Engineer: The target is Cas2, a CRISPR-associated endoribonuclease from Bacillota: MSGKMKYYLVCYDIREPKRWKKCFRLMKGYGERIQYSVFQCYLSERAMAQLRWELAKILSKEDSLLIAPIYAPDQNKIIQWNMSAEWSPDRERFKTL

The starting nanobody, numbered sequentially along its chain, is: QVQLQESGGGLVQAGGSLRLSCAASGSDVEDYYVGWYRQAPGKEREFVAAIGIIGDTNYADSVKGRFTISRDNAKNTVYLQMNSLKPEDTAVYYCAVRRNPFAEPIYWGQGTQVTVSS

Co-folded model of the target and the binder:
């Protein structure tokens, strides 16, 4: 049974290059990159819990992580300027995940 | 874009062992959750084992303790070591990749037949 899907903004700051690369590989499996270390995710609570568990195995005490759930109707209010890739409410971008 | 090729199947006596290989091209296996699945005649395809990006492993209850999944990043290959084989393990074994444990498989191999005689 799939759980209710939610949008998440995931941001990280990782100083060590090998950990950064591993985190990047992991995050590409869970979402779409919209900036260097910023991802849009569309995940069930169970999938987010798994992602958090995996991130905990990569991250070190000098790293930082921010995960914010985004209320779906508020997506139209997100202000974007000169993004590498934009935040989009279009769920088609997540169907291959 | 990712091509997967299974090998190592065959005929084996009950209690025997086989090692399956899933060789990948077009992308690195370490970028994916790689799984083994099997389908016996007249049955639905079922999960067997998987290895994740961080090296974590998961097994179906029916194979725990008998099967071991592993990954060799240098050879871009995932293995399934199958020990203490039973006739019930007879099936076509497929490898597949997915982006995360909750996503649907994206690419499938062609399959390799495993037959366990009593």

How does it sit?

Analyst: All structures and binding outcomes here are computed, not measured. In CDR1, E30 and D31 form salt bridges with target R25, and Y33 hydrogen-bonds to target E54. CDR2 lies against target L26 and the helix carrying W53 to I58. CDR3 reaches target G29, Y30, R46, A47, Q50 and the terminal L97.

Engineer: One variant combines Y33->H, at that hydrogen bond, with F102->Y, where the CDR3 ring rests on target R46, A47 and Q50. Is the pair harmful or helpful?

Analyst: Helpful, the prediction suggests, so this becomes the parent sequence. H33 has no lasting target contact, while Y102 keeps the same neighbours. A hydroxyl may suit those polar surroundings, but this variant cannot separate the changes.

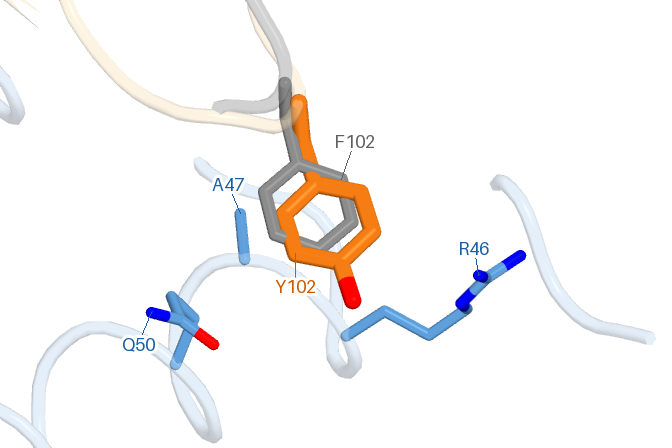
F102->Y beside target R46, A47 and Q50, with the old side chain gray, the new one orange and target residues blue. Throughout, dashed lines are the polar contacts of just the one model drawn; the text goes by what most predictions agree on, which may be fewer bonds.

Engineer: In CDR2, I53 touches target R25 and L26. Following I53->Y, how does binding compare with the parent sequence?

Analyst: It is predicted to be far worse, with no reliable placement on the target. A long aromatic side chain may not fit where the branched isoleucine sits.

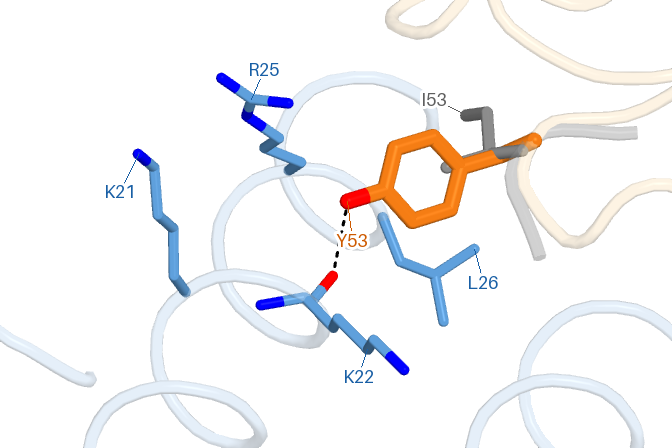
I53->Y near target K21, K22, R25 and L26.

Engineer: R99 in CDR3 lies against target G29 and L97. Does R99->V strengthen binding?

Analyst: No, predicted binding gets much weaker, and the complex becomes uncertain. Valine lacks arginine's reach, charge and hydrogen-bond donors, any of which could matter.

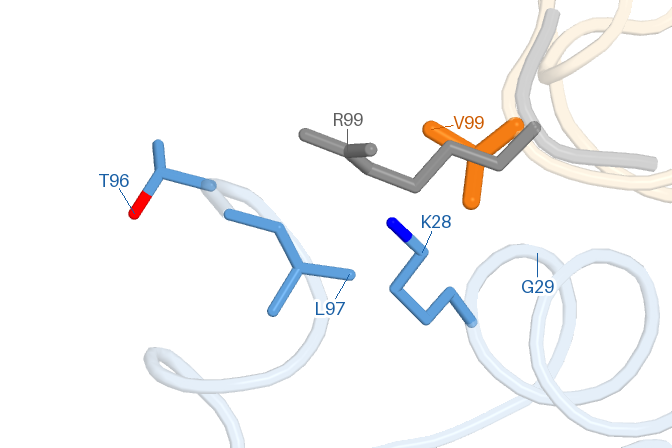
R99->V overlaid on the earlier pose, near target G29 and L97.

Engineer: E30 and D31 both contact target R25 and pair with its charge. True or false: a variant with E30->L and D31->M would outperform the parent sequence.

Analyst: False, it is expected to underperform badly, with no dependable docking. Hydrophobic side chains cannot form those salt bridges, a likely cause, though neither change is tested alone.

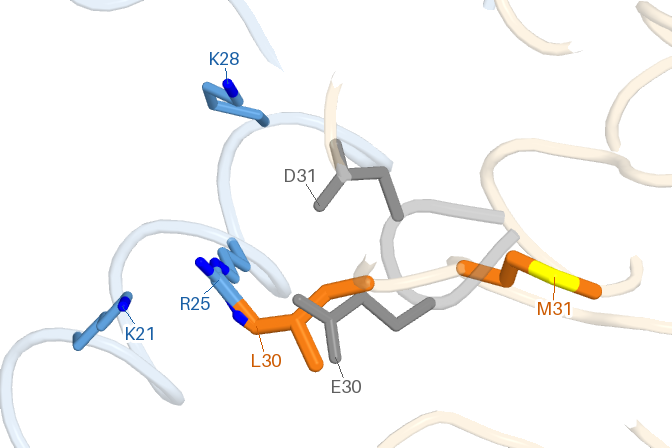
E30->L and D31->M near target K21, R25 and K28.

Engineer: Y102 rests on target R46, A47 and Q50. Can you tell me whether Y102->W damages the interface?

Analyst: Yes, modelled binding suffers severely, and no clear arrangement emerges. Being aromatic is apparently not enough; the wider indole may fit poorly against this helix.

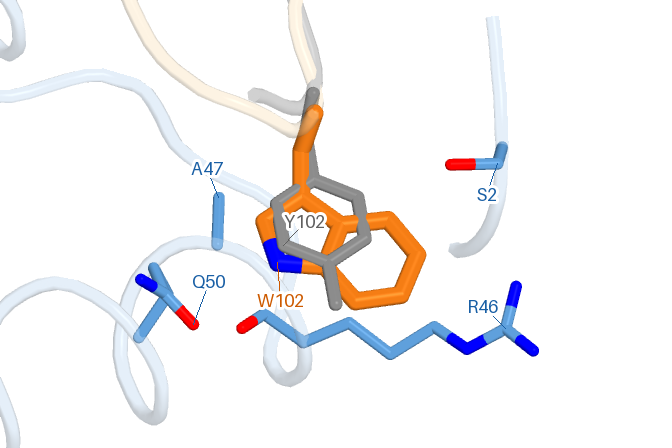
Y102->W beside target R46, A47 and Q50.

Engineer: R99 touches target G29 and L97, while N100 hydrogen-bonds to the G29 backbone and contacts target Y30. Predict the consequence of R99->W with N100->L.

Analyst: Probably far weaker engagement, as the prediction finds no convincing complex. Polar side chains give way to hydrophobic ones beside exposed target backbone, which may leave it without partners. Either change could be responsible.

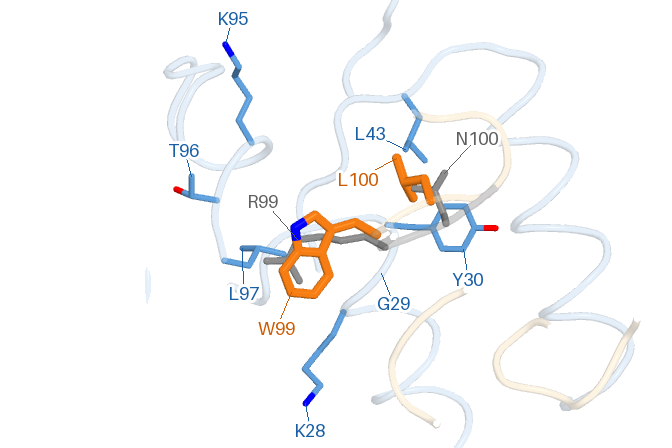
R99->W and N100->L overlaid on the earlier pose, near target G29, Y30 and L97.

Engineer: Is N100->D alone, at that same contact with target G29 and Y30, harmful or helpful?

Analyst: Very harmful, by prediction, and the binder's position is unresolved. Aspartate keeps asparagine's shape but adds a charge and loses the amide NH2. That suggests the target backbone needs a hydrogen-bond donor here.

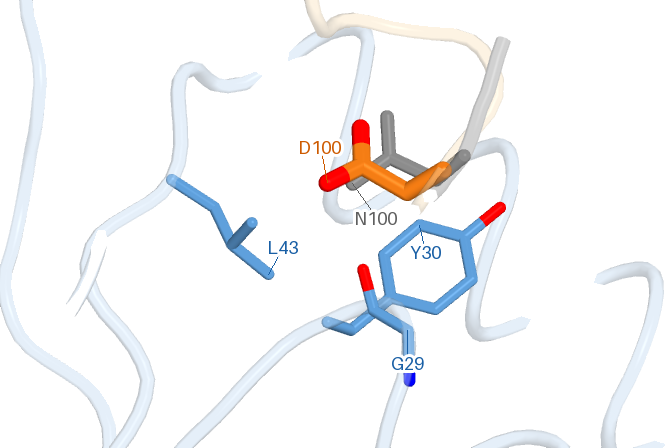
N100->D overlaid on the earlier pose, near target G29, Y30 and L43.

Engineer: Following R99->Q, where arginine meets target G29 and L97, how does the binder compare with the parent sequence?

Analyst: It is computed to bind far worse, without a trustworthy pose. Glutamine is polar, yet fails as valine does, so arginine's length or positive charge probably matters.

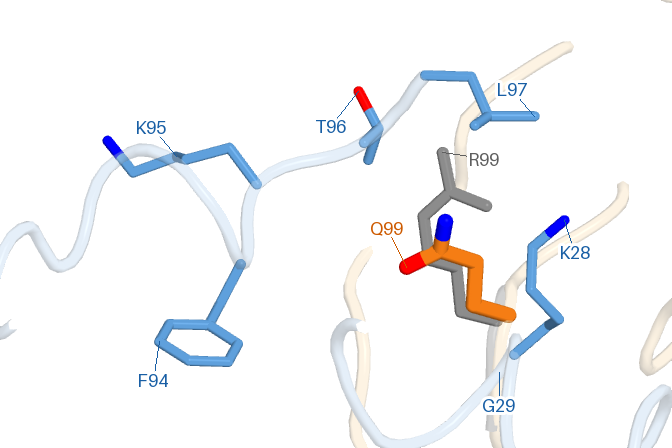
R99->Q near target K28, G29 and L97.

Engineer: D56 in CDR2 touches target W53 and sits near the like-charged target E54. Does D56->H strengthen binding when paired with Y102->N, at target R46, A47 and Q50?

Analyst: No, predicted binding falls steeply and the placement is unclear. Any relief of charge repulsion may be outweighed by losing the ring at 102, but the effects cannot be separated.

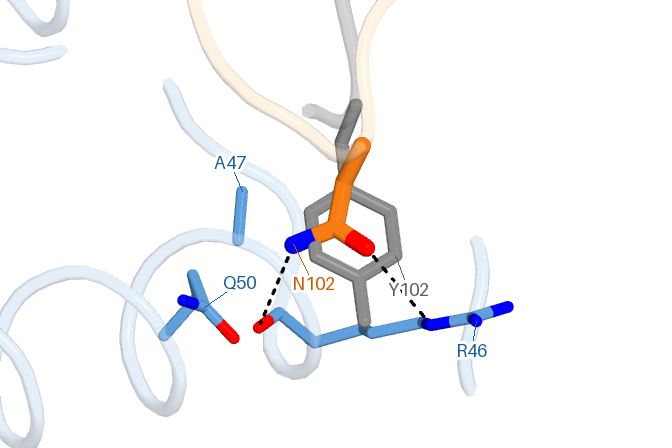
Y102->N beside target R46, A47 and Q50.

Engineer: True or false: I53->W, at the binder's contact with target R25 and L26, would outperform the parent sequence.

Analyst: False, it is predicted to fall far behind, with no settled binding mode. Like the tyrosine result, this points to limited room.

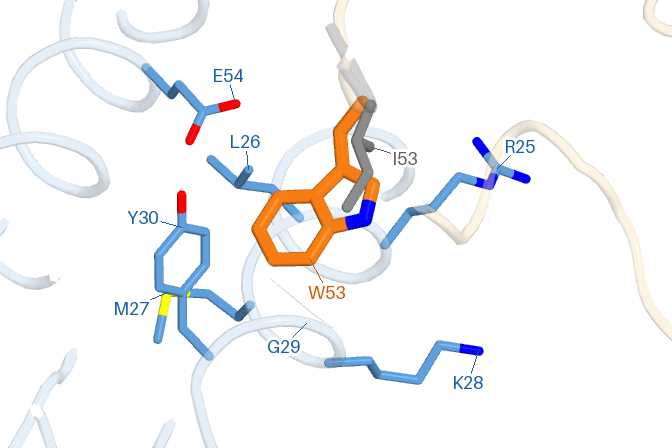
I53->W overlaid on the earlier pose, near target R25 and L26.

Engineer: D56 lies by target W53 and E54, and P101 in CDR3 touches target Q50. Can you tell me whether D56->W with P101->H damages the interface?

Analyst: Yes, binding is expected to suffer greatly, and the docking is unreliable. Tryptophan may crowd the target helix, or losing proline may loosen CDR3.

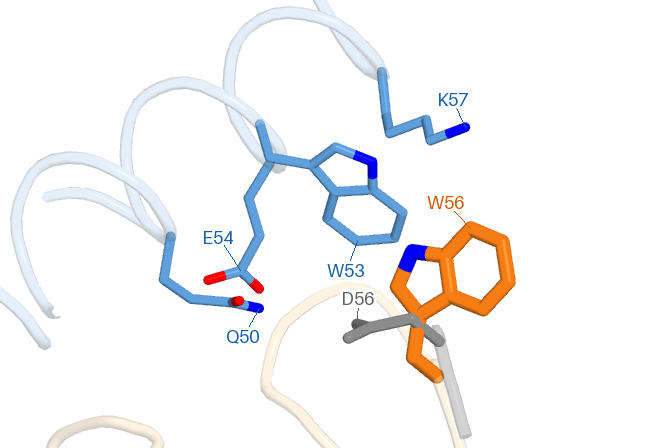
D56->W near target Q50, W53, E54 and K57.

Engineer: Predict the consequence of I53->V, again where isoleucine contacts target R25 and L26.

Analyst: Probably stronger engagement, by prediction, and this becomes the parent sequence. V53 keeps both contacts, and binder D31 gains a salt bridge with target K28. The smaller branched side chain may let neighbouring CDR1 settle more snugly.

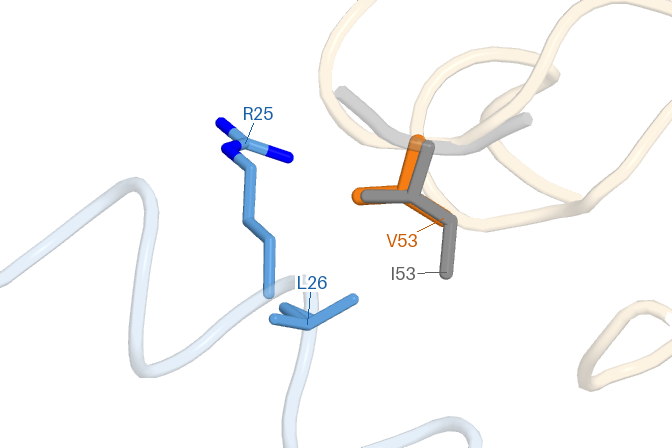
I53->V beside target R25 and L26.

Engineer: N100 still bonds to the target G29 backbone and touches Y30. Is N100->S harmful or helpful?

Analyst: Strongly harmful, apparently, with no credible complex predicted. Serine can donate a hydrogen bond but is shorter, so the donor's reach probably matters too.

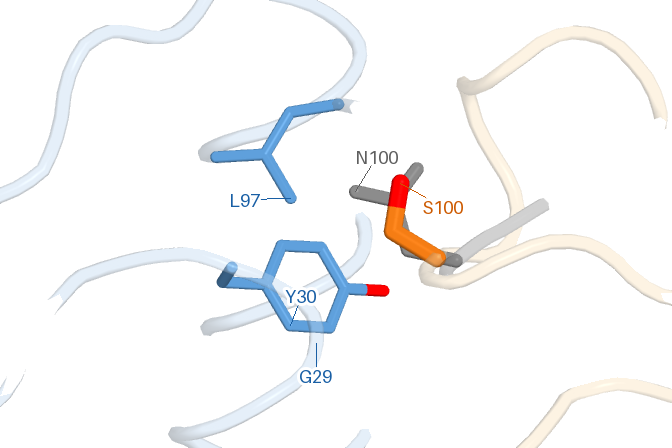
N100->S overlaid on the earlier pose, near target G29 and Y30.

Engineer: P105 in CDR3 has no consistent target contact. Following P105->Y, how does the binder compare with the parent sequence?

Analyst: It is predicted to bind better, and the change carries forward. Y105 lies against target T96 and L97. Binder Y32 and V97 also gain contact with L97, and R99 hydrogen-bonds to the backbone of target R93. The ring seems to help gather the target's tail against the binder.

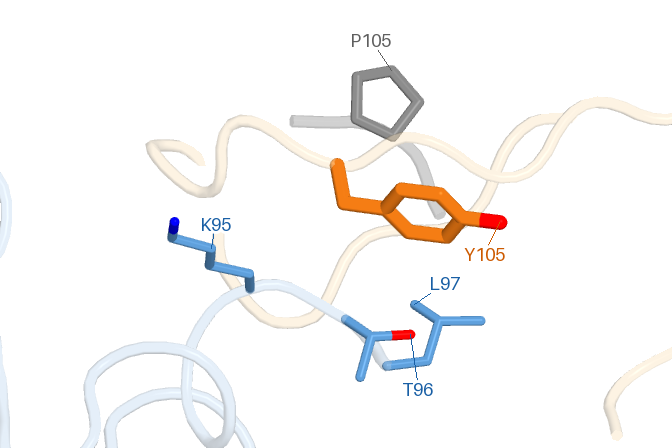
P105->Y near target K95, T96 and L97, with the old binder overlaid on the new pose.

Engineer: Does Y102->R, replacing the ring against target R46, A47 and Q50, strengthen binding?

Analyst: No, computed binding is much weaker, with no well-defined pose. Arginine gives up the ring and brings positive charge near target R46, which may repel it.

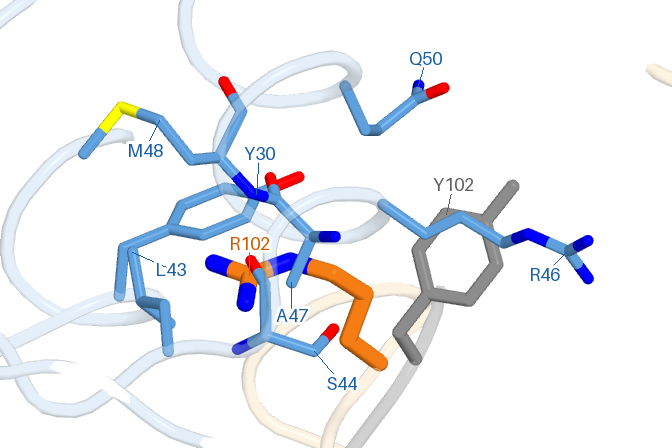
Y102->R overlaid on the earlier pose, near target R46, A47 and Q50.

Engineer: V53 contacts target R25 and L26, and N100 contacts target G29 and Y30. True or false: V53->I with N100->F would outperform the parent sequence.

Analyst: False, it is expected to do far worse and cannot be placed reliably. Earlier designs dock with isoleucine at 53, so suspicion falls mainly on phenylalanine, which cannot supply asparagine's hydrogen bond.

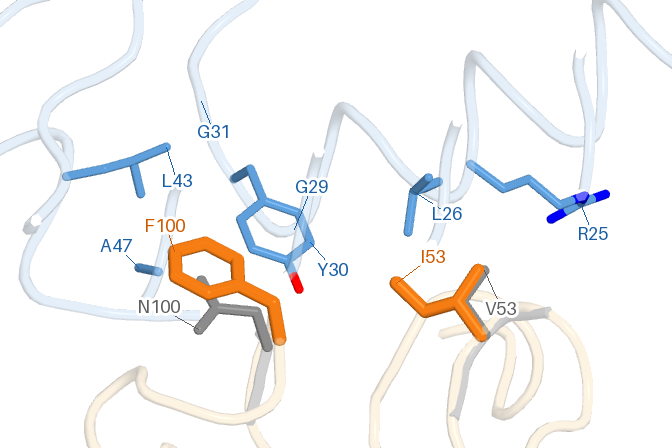
V53->I and N100->F overlaid on the earlier pose, near target R25, L26, G29 and Y30.

Engineer: Can you tell me whether N100->Y, at target G29 and Y30, with Y102->Q, at target R46, A47 and Q50, damages the interface?

Analyst: Yes, predicted binding drops sharply, leaving the arrangement in doubt. The ring and amide roughly trade places, and each probably suits only its original site, though their separate effects are unknown.

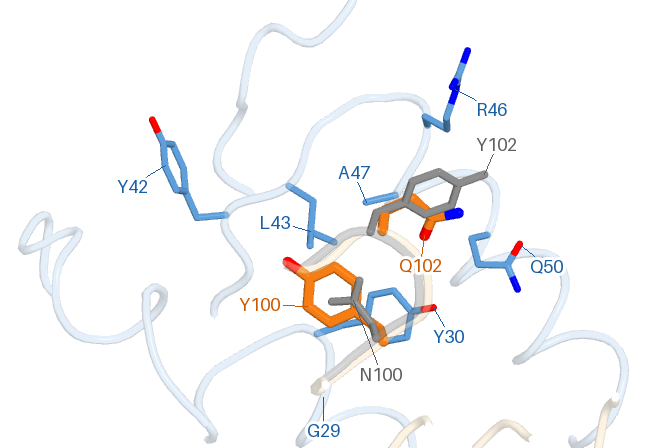
N100->Y and Y102->Q overlaid on the earlier pose, near target G29, Y30, R46 and Q50.

Engineer: Predict the consequence of Y102->F alone, removing the hydroxyl from the ring against target R46, A47 and Q50.

Analyst: Probably weaker engagement, though the predicted complex holds together. F102 keeps those neighbours and binder A103 gains contact with target L97. However, binder Y32 and V97 lose L97, and R99 loses a hydrogen bond to the target K28 backbone. The hydroxyl appears useful, though the contacts do not show why.

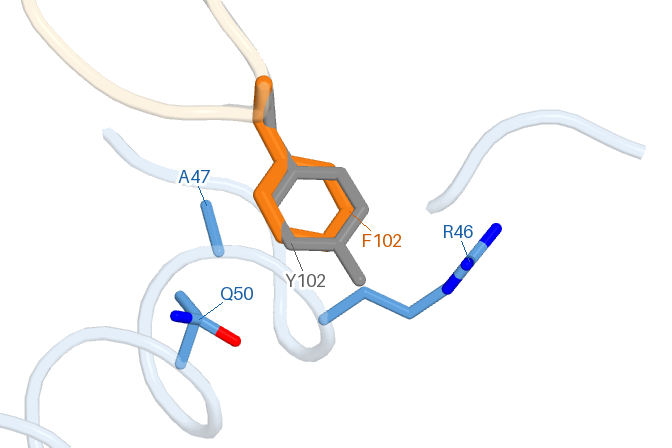
Y102->F beside target R46, A47 and Q50.

Engineer: D31 forms salt bridges with target R25 and K28, and Y102 rests on target R46, A47 and Q50. Is D31->E with Y102->A harmful or helpful?

Analyst: Very harmful, according to the prediction, and the binder shifts. E31 pairs only with K28, and A102 touches only A47. Binder I54 gains target L26, but binder V53 loses it, Y32 loses target L97, and D56 loses target W53. Removing the ring may unseat the binder, though the longer acid could contribute.

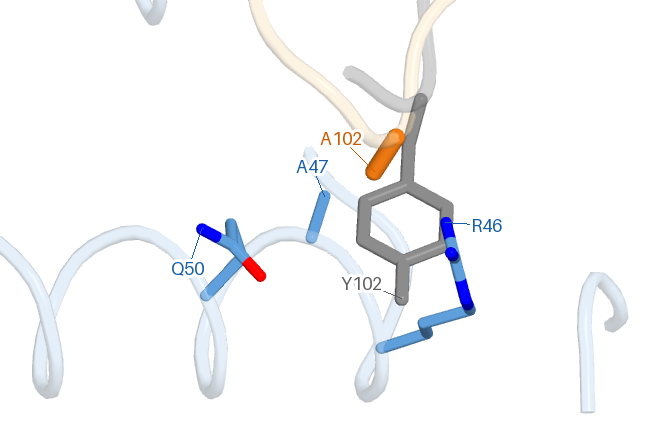
Y102->A beside target R46, A47 and Q50.

Engineer: Which design comes out best overall?

Analyst: The one carrying Y33->H, I53->V, F102->Y and P105->Y. It is predicted to bind far better than the starting design, with moderate confidence in its interface. Its sequence is: QVQLQESGGGLVQAGGSLRLSCAASGSDVEDYHVGWYRQAPGKEREFVAAIGVIGDTNYADSVKGRFTISRDNAKNTVYLQMNSLKPEDTAVYYCAVRRNPYAEYIYWGQGTQVTVSS

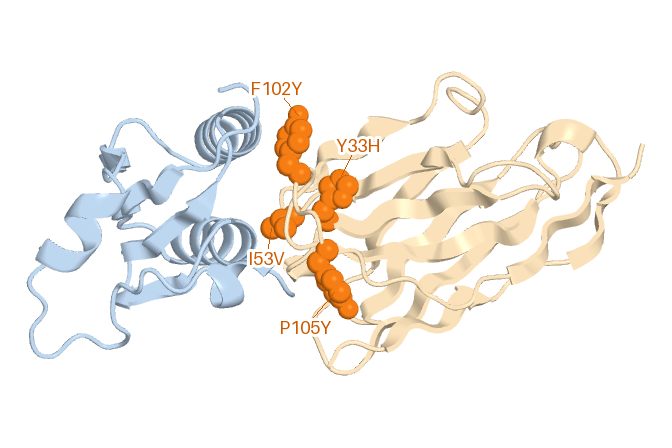
The final complex, with the target pale blue, the binder pale orange and side chains differing from the start as orange spheres.

Engineer: What does this target want from a binder?

Analyst: The predictions favor acidic CDR1 residues facing its basic helix: D28, E30 and D31 pair with target R25, and D31 also with K28. In CDR2 they favor a small branched side chain at 53, against target R25 and L26. Binder I54 lies against target E54, K57 and I58, though no variant tests it.

In CDR3, they favor arginine at 99, which in the final design bonds to the backbone of target K28, G31, R93 and T96 and pairs with target E32. They favor asparagine at 100 for the target G29 backbone, tyrosine at 102 against target R46, A47 and Q50, and tyrosine at 105 against target T96 and L97. That terminal leucine also meets binder V2, Y32, V97, R99 and Y107.

The predictions argue against large rings at 53, stripping the charges from 30 and 31 together, and every replacement tried for R99, N100 or Y102. D56 and P101 change only in combinations, so their individual needs remain open.